# Side-chain changes in an antibody Fv modelled against CbpM

The target is the bacterial chaperone-modulator protein CbpM.

Target sequence: MSNEVIISSVTVLDDNTRFTLLELCRLGQTSAEWVIELVEEGVLEPEGSEIGDWRFGADALKRLQAVQRLQRDLRINLPGAALVLELLEEVEMLRQRYES

Starting Fv, with heavy (HC) and light (LC) chains each numbered sequentially: VH: QVQLVQSGAEVKKPGASVKVSCKAFGYTSTSYLIHWVRQAPGQGLEWVGWIDPDSGETNYAQKFQGRVTMTRDTSISTAYMELSRLRSDDTAVYYCARSFKKPRFLFIWGQGTMVTVSS VL: DIQMTQSPSSVSASVGDRVTIACRASESISKEVNWYQQRPGKAPQLLIYAASILKSGVPSRFSGSGSGTDFTLTINSLQPEDFATYYCQQSKSGPLTFGGGTKLEIK

In silico complex, binder last:
Amino acid sequence: MSNEVIISSVTVLDDNTRFTLLELCRLGQTSAEWVIELVEEGVLEPEGSEIGDWRFGADALKRLQAVQRLQRDLRINLPGAALVLELLEEVEMLRQRYES
Amino acid sequence: QVQLVQSGAEVKKPGASVKVSCKAFGYTSTSYLIHWVRQAPGQGLEWVGWIDPDSGETNYAQKFQGRVTMTRDTSISTAYMELSRLRSDDTAVYYCARSFKKPRFLFIWGQGTMVTVSS
Amino acid sequence: DIQMTQSPSSVSASVGDRVTIACRASESISKEVNWYQQRPGKAPQLLIYAASILKSGVPSRFSGSGSGTDFTLTINSLQPEDFATYYCQQSKSGPLTFGGGTKLEIK
């Protein structure tokens, strides 16, 4: 039997990676409607002006999964999860300034 | 599970005004547009306009410009559409529906409010 | 204003048939077309947006395609509950405009 992993068979993890909306939904195991909410909240910033032309960069999957984790674990709404992500990024920048 | 619940049916005379409400229930964490779409008996769908409940900004179809006013009360999550100088051809079911600011597909619809204009 | 021309205005078909409904825009709208189903006496419900994306919960027998000016909604293996009127709608530019509708009657 082939050892193919259906959900990860075509994954590229560099700065040139671009996902369509449907590819991101498949990889993140979520609905397109929810991804659109993430864009409205500024959690994700796709290239392209129309939903059919949207292209998501390599870290979009990471940020999507982080929001999923925050909402599951903290039971907070999407604006709260977006704020937490921004705060975590700021904490990381501050940690790098005080590098030990 | 966001729901849009509209006010009840109205019967009006020509020349009067009508104000239909659309209350949102359920959890929401993003701002959305509220659209109004009407459907005359046996006819298709006709877009009336939208309101952005956060800013109060509105956009109306040219046909209704000057007769329609859309407002909201954010404290009770309610949008309103008021149509003045009613005519018999304004008889229709009026729906509110929700979209993202972009893209503007109407993914949640209210149950509709029948407005009958007769002498 | 962008006009949406929908055809046919009505169609009769049997359960299990494949039905295709067409919608044409008066100018290019890229993939900014949405499809709605309206059952008698009910509010419209979104089926498809951005030409081909199924709304969550919509059966896979529904599909949409097209780009530019010509778009289609296809129902594979028609079911009794698919008796309804179907509307296309463009969301490329204001004002939002709908097609005239296609009434699907099941024999």
């Amino acid at each position: 039997m082939s050892n193919e992993v259906i959900i990860s068979s075509v994954t590229v993890l560099d700065d040139n990676t671009r996902f369509t909306l449907l590819e991101l939904c498949r990889l993140g195991q979520t609905s397109a409607e929810w991804v659109i909410e993430l864009v409205e909240e500024g959690v994700l910033e796709p290239e392209g002006s129309e939903i059919g032309d949207w292209r998501f960069g390599a870290d979009a999957l990471k940020r999507l999964q982080a929001v999923q984790r925050l909402q599951r674990d903290l039971r907070i709404n999407l604006p709260g999860a977006a704020l937490v992500l921004e705060l975590l990024e700021e904490v990381e920048m501050l940690r790098q300034r005080y590098e030990s | 599970q966001v729901q849009l619940v509209q006010s009840g049916a109205e019967v009006k005379k020509p020349g009067a005004s009508v104000k239909v409400s659309c209350k949102a229930f359920g959890y929401t964490s993003t701002s959305y547009l509220i659209h109004w779409v009407r459907q005359a008996p046996g006819q298709g769908l006709e877009w009336v306009g939208w309101i952005d409940p956060d800013s109060g900004e509105t956009n109306y179809a040219q046909k209704f410009q000057g007769r329609v006013t859309m407002t909201r009360d954010t404290s009770i999550s309610t949008a309103y559409m008021e149509l003045s100088r009613l005519r018999s051809d304004d008889t229709a079911v009026y729906y509110c529906a929700r979209s993202f600011k972009k893209p503007r597909f109407l993914f949640i619809w209210g149950q509709g409010t029948m407005v009958t204009v007769s002498s | 204003d962008i006009q949406m021309t929908q055809s046919p205005s009505s169609v009769s078909a049997s359960v299990g048939d494949r039905v295709t409904i067409a919608c044409r825009a008066s100018e290019s709208i890229s993939k900014e077309v949405n499809w709605y189903q309206q059952r008698p006496g009910k509010a419209p419900q979104l089926l498809i947006y951005a030409a081909s994306i199924l709304k969550s919960g919509v059966p896979s027998r529904f599909s949409g395609s097209g780009s530019g000016t010509d778009f289609t909604l296809t129902i594979n293996s028609l079911q009794p509950e698919d008796f309804a009127t179907y509307y296309c709608q463009q969301s490329k530019s204001g004002p939002l405009t709908f097609g005239g509708g296609t009434k699907l009657e099941i024999k």

All structures and outcomes are computed rather than measured, each effect reflecting how a model rates the predicted interface.

## HC T30Y and LC E32H

The first candidate changes HC T30, which rests against target E37 and E41, and LC E32, which lies against the like-charged target E50. Predicted affinity decreases sharply, and the starting design remains the template, the best design so far. No reliable pose emerges, so neither change can be singled out.

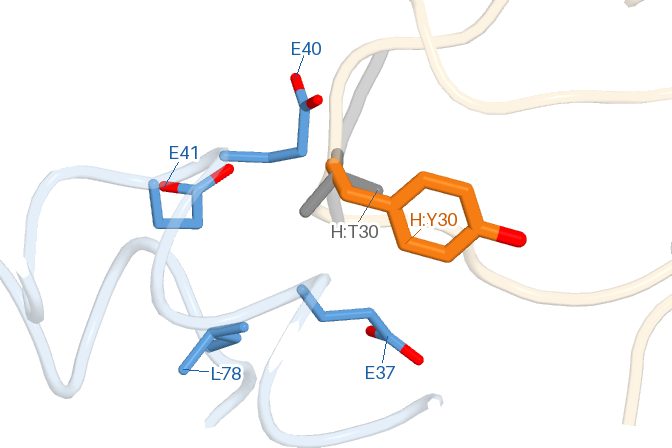
HC T30Y overlaid on the earlier pose near target E37, E40, E41 and L78, with the old side chain gray, the new orange and target residues blue. Only one of the repeated predictions is pictured each time, with dashes for its possible hydrogen bonds; the text follows the consensus of the predictions, so the two can differ.

## LC K31T

LC K31, in CDR-L1, has no consistent target contact. With threonine, the candidate is a better predicted binder and becomes the template. The new residue only grazes target G52, too little to explain the gain.

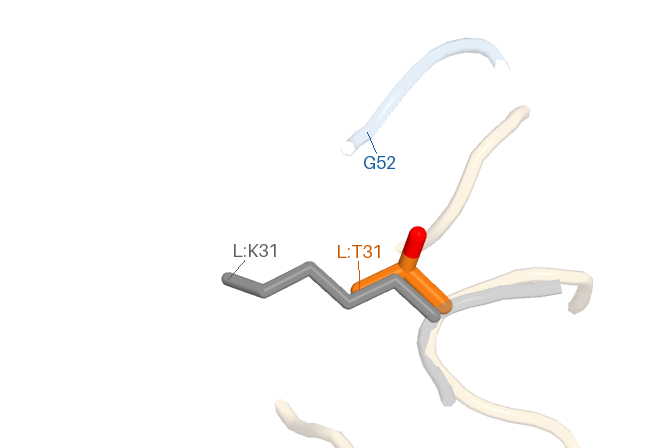
LC K31T beside target G52.

## HC K102R

In CDR-H3, HC K102 brushes target E40. Arginine leaves predicted affinity essentially unchanged and is not kept. Its contact with E40 is equally faint, so one peripheral positive charge apparently serves like another.

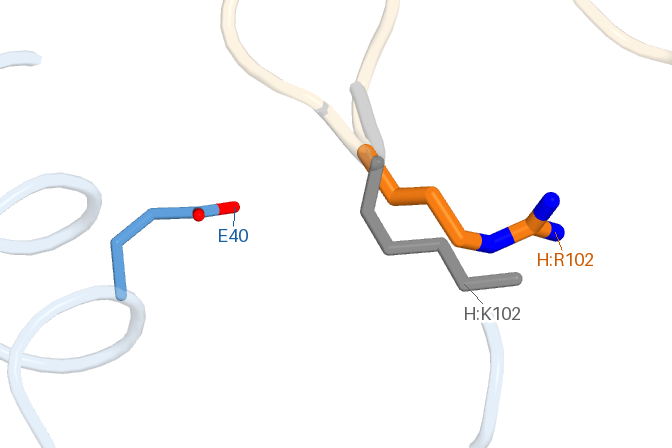
HC K102R beside target E40.

## LC K55G

This change removes a CDR-L2 side chain from a residue in marginal contact with target E33. The modelled interaction gets weaker, and the template stands. Glycine still skims E33, but losing the side chain may uncover this surface or loosen the loop.

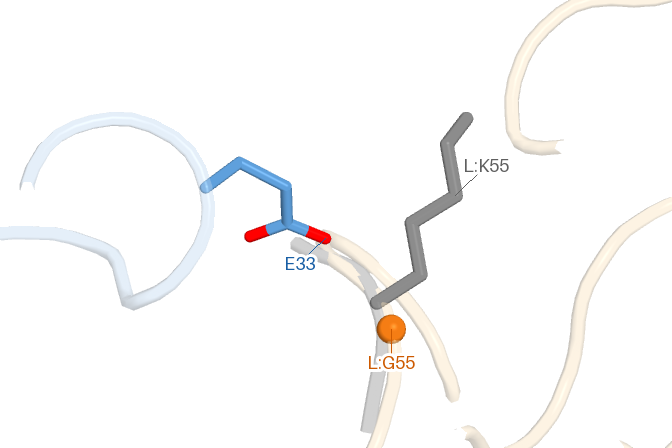
LC K55G beside target E33.

## LC I53M and LC L54R

LC I53 sits against target L22, while LC L54 just reaches target E33. Together, the changes are predicted to destabilize the complex and are discarded. The binder cannot be placed with confidence, leaving the roles of the flexible methionine and the added charge unresolved.

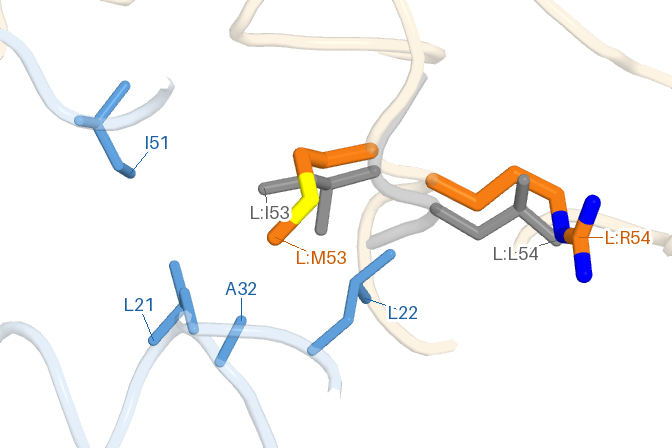
LC I53M and L54R with target L21, L22, A32 and I51.

## LC I53N

Here a polar amide replaces the isoleucine next to target L22. The candidate is a much poorer predicted binder, so isoleucine stays. No dependable pose results, but asparagine plausibly suits this hydrophobic patch badly, giving up water without finding hydrogen-bond partners.

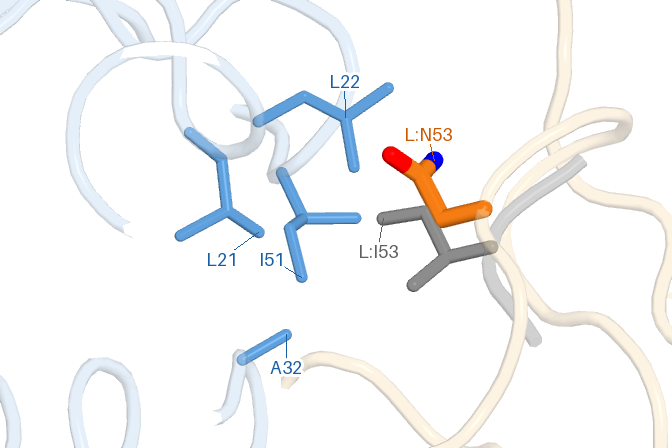
LC I53N with target L21, L22, A32 and I51.

## HC T30K and LC Y49I

In the current template, HC T30 lightly touches target E37 and E40. The framework residue LC Y49 hydrogen-bonds to target E33 and lies against E33 and I36. Predicted affinity decreases, and the pair is dropped.

HC K30 now meets target E41, LC I53 meets target L21, and LC K55 forms a salt bridge with target E33. LC I49, however, scarcely reaches target A32, E33 and I51. Losing the tyrosine's ring and hydroxyl may outweigh the gains, although neither change is tested alone.

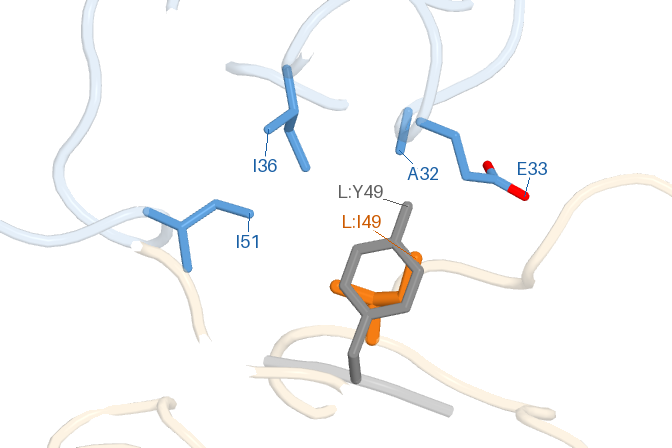
LC Y49I with target A32, E33, I36 and I51.

## HC S31H

HC S31, in CDR-H1, makes glancing contact with target E40. The modelled interaction is about as strong with histidine, and serine is retained. The larger ring engages E40 no more closely, which probably explains why it adds nothing.

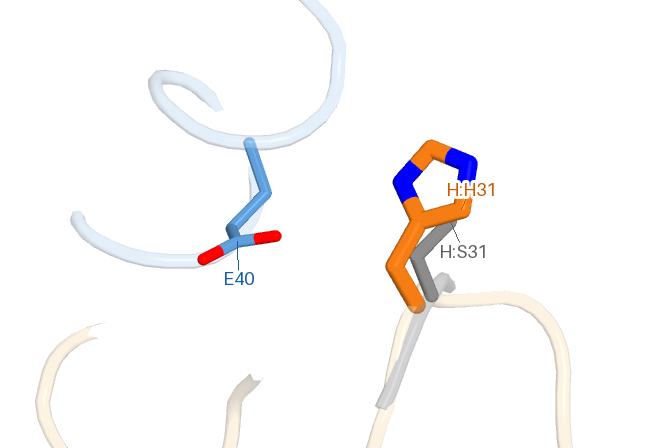
HC S31H beside target E40.

## LC K55F

An aromatic ring now replaces the lysine at the fringe of target E33. Predicted affinity increases, and this candidate becomes the template. LC F55 settles against E33, presumably along the nonpolar stem of the glutamate. Read alongside glycine, this suggests that the position rewards packing surface more than complementary charge.

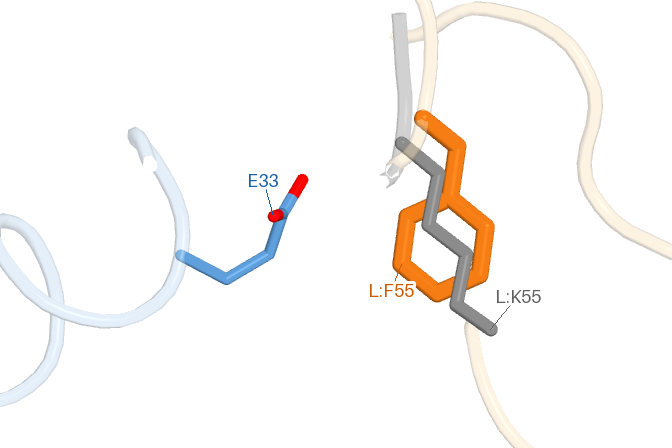
LC K55F beside target E33.

## HC K101V

HC K101 hydrogen-bonds through its backbone to target E40. Valine makes a poorer predicted binder and is not adopted. The bond disappears, leaving only faint contact, although LC I53 gains packing against target L22. A β-branched residue may shift the backbone, and losing a positive charge near an acidic helix may also cost something.

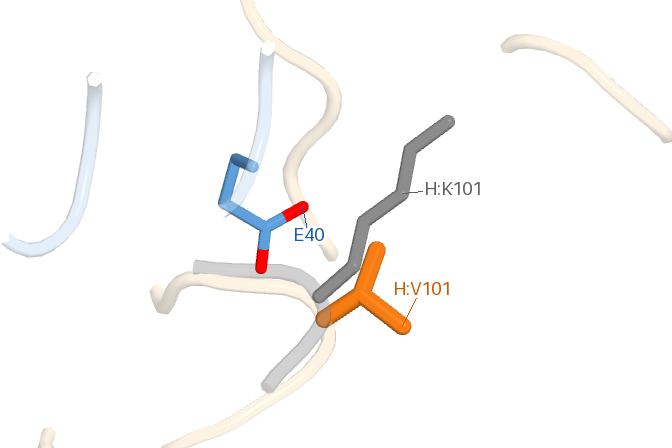
HC K101V beside target E40.

## HC F105L

HC F105 leans on target I36. Leucine makes little difference to predicted affinity, and the template is unchanged. HC L105 has no persistent target contact, while LC I53 closes on target L22. Either the ring contributes little or the new packing compensates.

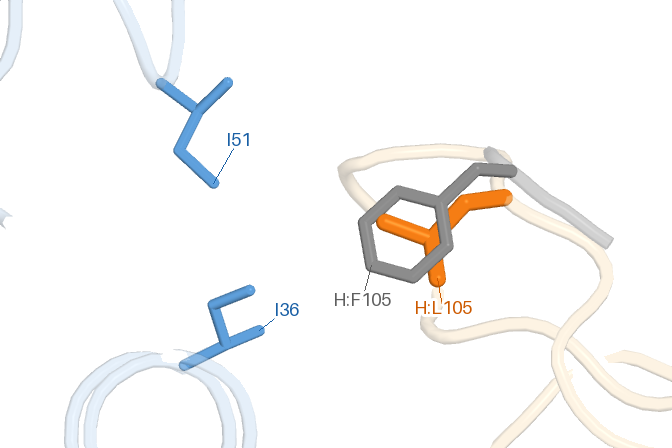
HC F105L with target I36 and I51.

## LC I53L

The template's LC I53 loosely borders target L21, L22, A32 and I51. Its isomer leucine is predicted to destabilize the complex and is set aside. Leucine actually fits more closely against L22, so the contacts do not account for the loss. Isoleucine's branching may matter as well as its hydrophobicity.

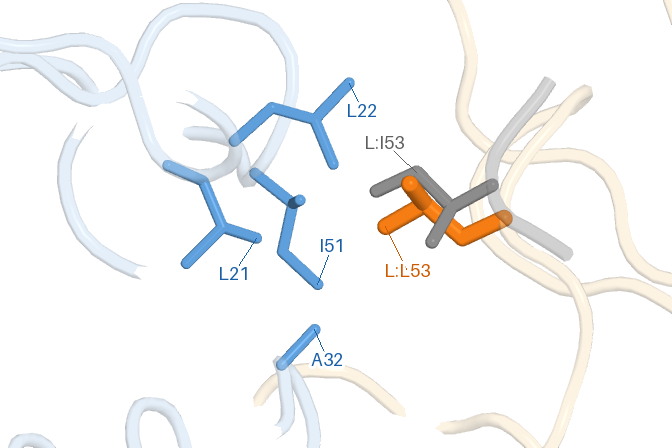
LC I53L with target L21, L22, A32 and I51.

## HC F100H

HC F100 spans target I36, E37 and E40 along one helix. With histidine the modelled interaction gets weaker, so phenylalanine remains. HC H100 still covers I36 and E40 and adds a hydrogen bond to E40, but loses the packing on E37. The broader nonpolar ring seems worth more than the polar bond.

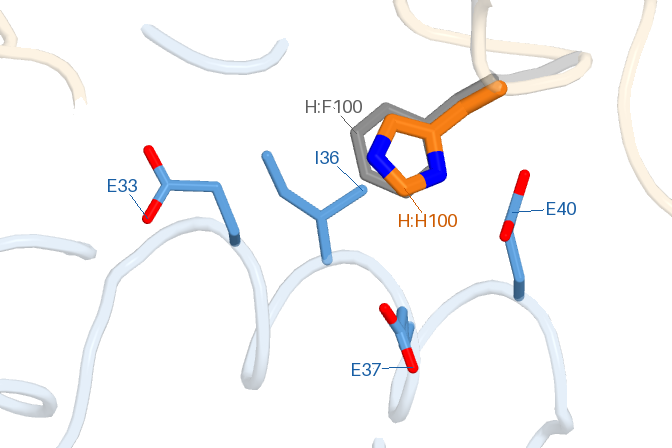
HC F100H with target E33, I36, E37 and E40.

## LC S30T and LC Y49H

LC S30 hydrogen-bonds to target E50, while LC Y49 bonds to target E33 and covers E33, I36 and I51. A large decrease in predicted affinity follows, and neither change is kept. The pose is too uncertain to interpret. A second loss involving LC Y49 suggests that the tyrosine matters, though both candidates carry another change.

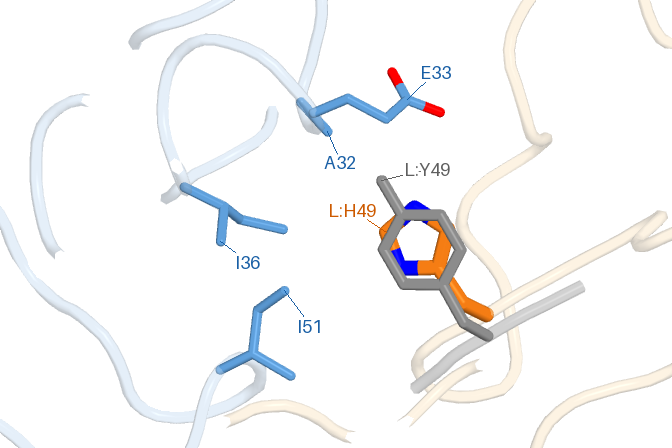
LC Y49H with target A32, E33, I36 and I51.

## HC P53M and HC P103N

Two prolines are replaced: HC P53 in CDR-H2, which has no lasting target contact, and HC P103 in CDR-H3, which rests on target I36 and I51. The pair is predicted to stabilize the complex, and both enter the template.

HC M53 also lacks steady contact. HC N103 preserves the packing and hydrogen-bonds to target E40 through both backbone and side chain. Proline has no NH to offer a carboxylate, so these bonds are a plausible source of the gain, but the two changes are not separated.

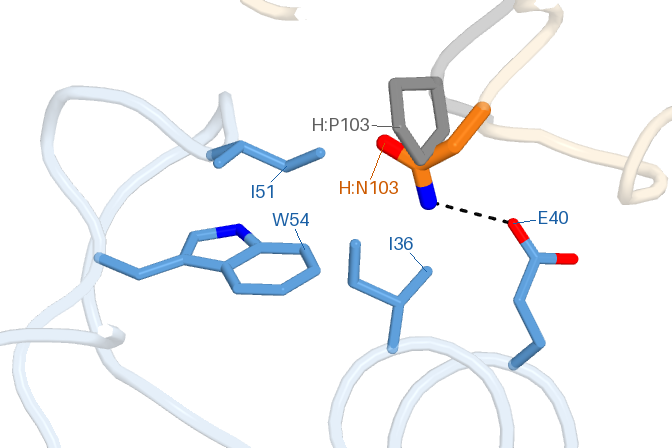
HC P103N with target I36, E40, I51 and W54.

## HC R104L and LC S30R

HC R104 has no regular target partner, and LC S30 hydrogen-bonds to target E50. Predicted affinity holds about level, and the template stays. LC R30 bonds to target S49 and lies along E50. LC T31 gains backbone and side-chain bonds to E50, but LC K92 loses its salt bridge there. These exchanges may roughly cancel.

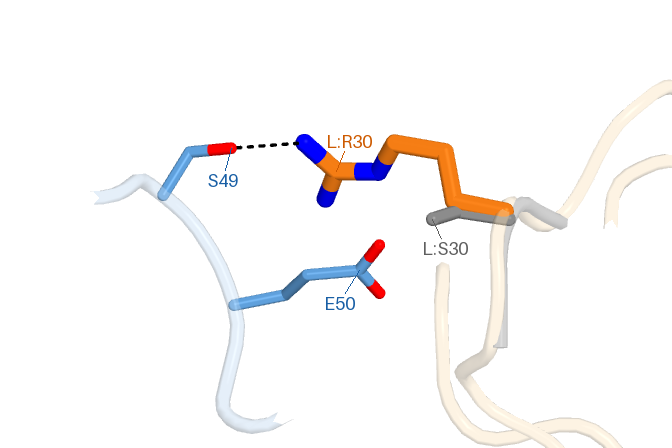
LC S30R with target S49 and E50.

## HC K102R and LC S30R

HC K102 now lies against target E40 and bonds to it through the backbone, while LC S30 bonds to target E50. The double-arginine candidate is a poorer predicted binder and is not carried forward.

HC R102 keeps the E40 contacts and adds a bond to the backbone of target V39. LC R30 bonds to target S49 and forms a salt bridge with E50, while LC K92 loses its own. That bridge is also lost in the preceding, neutral candidate, so the contacts leave this decline unexplained.

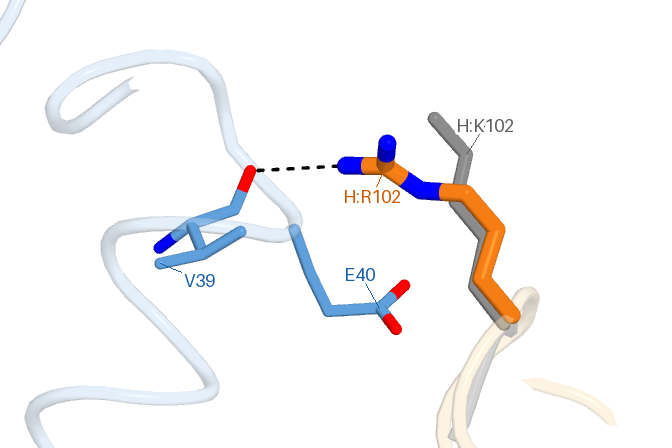
HC K102R with target V39 and E40.

## HC K101R

This change conserves the charge of HC K101, whose backbone bonds to target E40. The modelled interaction is much the same, and lysine is kept. The bond survives, and HC S29 gains one to target E37. Unlike valine, a long basic side chain appears compatible with this backbone geometry.

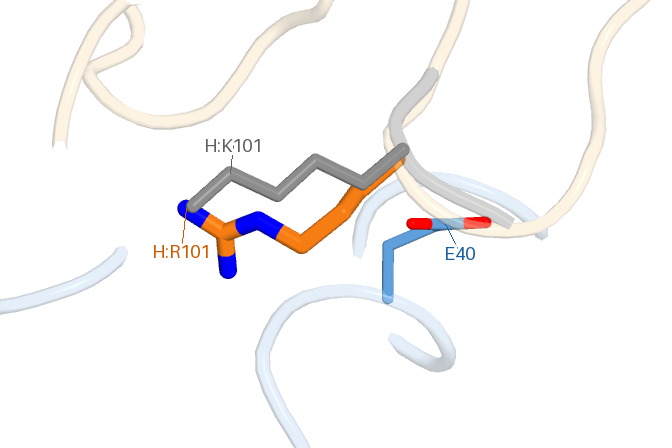
HC K101R beside target E40.

## The resulting design

The best design overall carries LC K31T, LC K55F, HC P53M and HC P103N. It is a far better predicted binder than the starting Fv, and its interface is modelled with moderate confidence.

Final sequence: VH: QVQLVQSGAEVKKPGASVKVSCKAFGYTSTSYLIHWVRQAPGQGLEWVGWIDMDSGETNYAQKFQGRVTMTRDTSISTAYMELSRLRSDDTAVYYCARSFKKNRFLFIWGQGTMVTVSS VL: DIQMTQSPSSVSASVGDRVTIACRASESISTEVNWYQQRPGKAPQLLIYAASILFSGVPSRFSGSGSGTDFTLTINSLQPEDFATYYCQQSKSGPLTFGGGTKLEIK

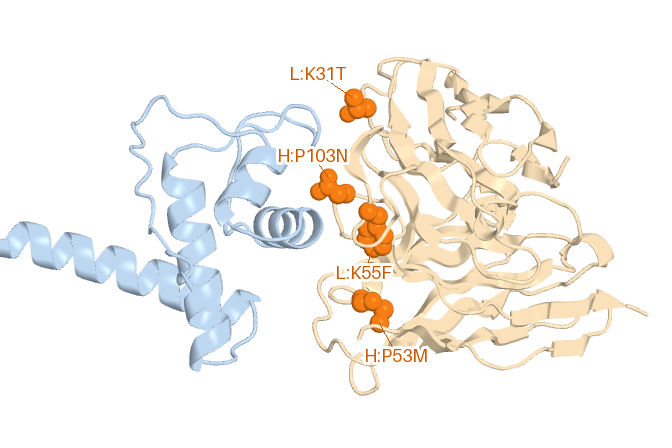
The final complex, with the target pale blue, the binder pale orange and changed side chains as orange spheres.

## What the predictions favor against CbpM

The predictions favor aromatic packing and well-placed hydrogen bonds along the target's acidic helix. Phenylalanine suits HC 100, across target I36, E37 and E40, and LC 55, against target E33. Tyrosine appears preferred at LC 49, where it both packs and bonds to E33. The backbone of HC 101 to 103 engages target E40, with lysine or arginine suiting HC 101 and, on the evidence of a paired change, asparagine suiting HC 103. Isoleucine is preferred at LC 53, beside target L22, and threonine over lysine at LC 31, while LC S30 and LC K92 hold target E50.

The predictions argue against glycine at LC 55, valine at HC 101, histidine at HC 100, especially a polar residue such as asparagine at LC 53, and probably replacing LC Y49. Despite the target's many glutamates, no candidate that adds lysine or arginine increases predicted affinity, so fit appears to matter more than extra positive charge.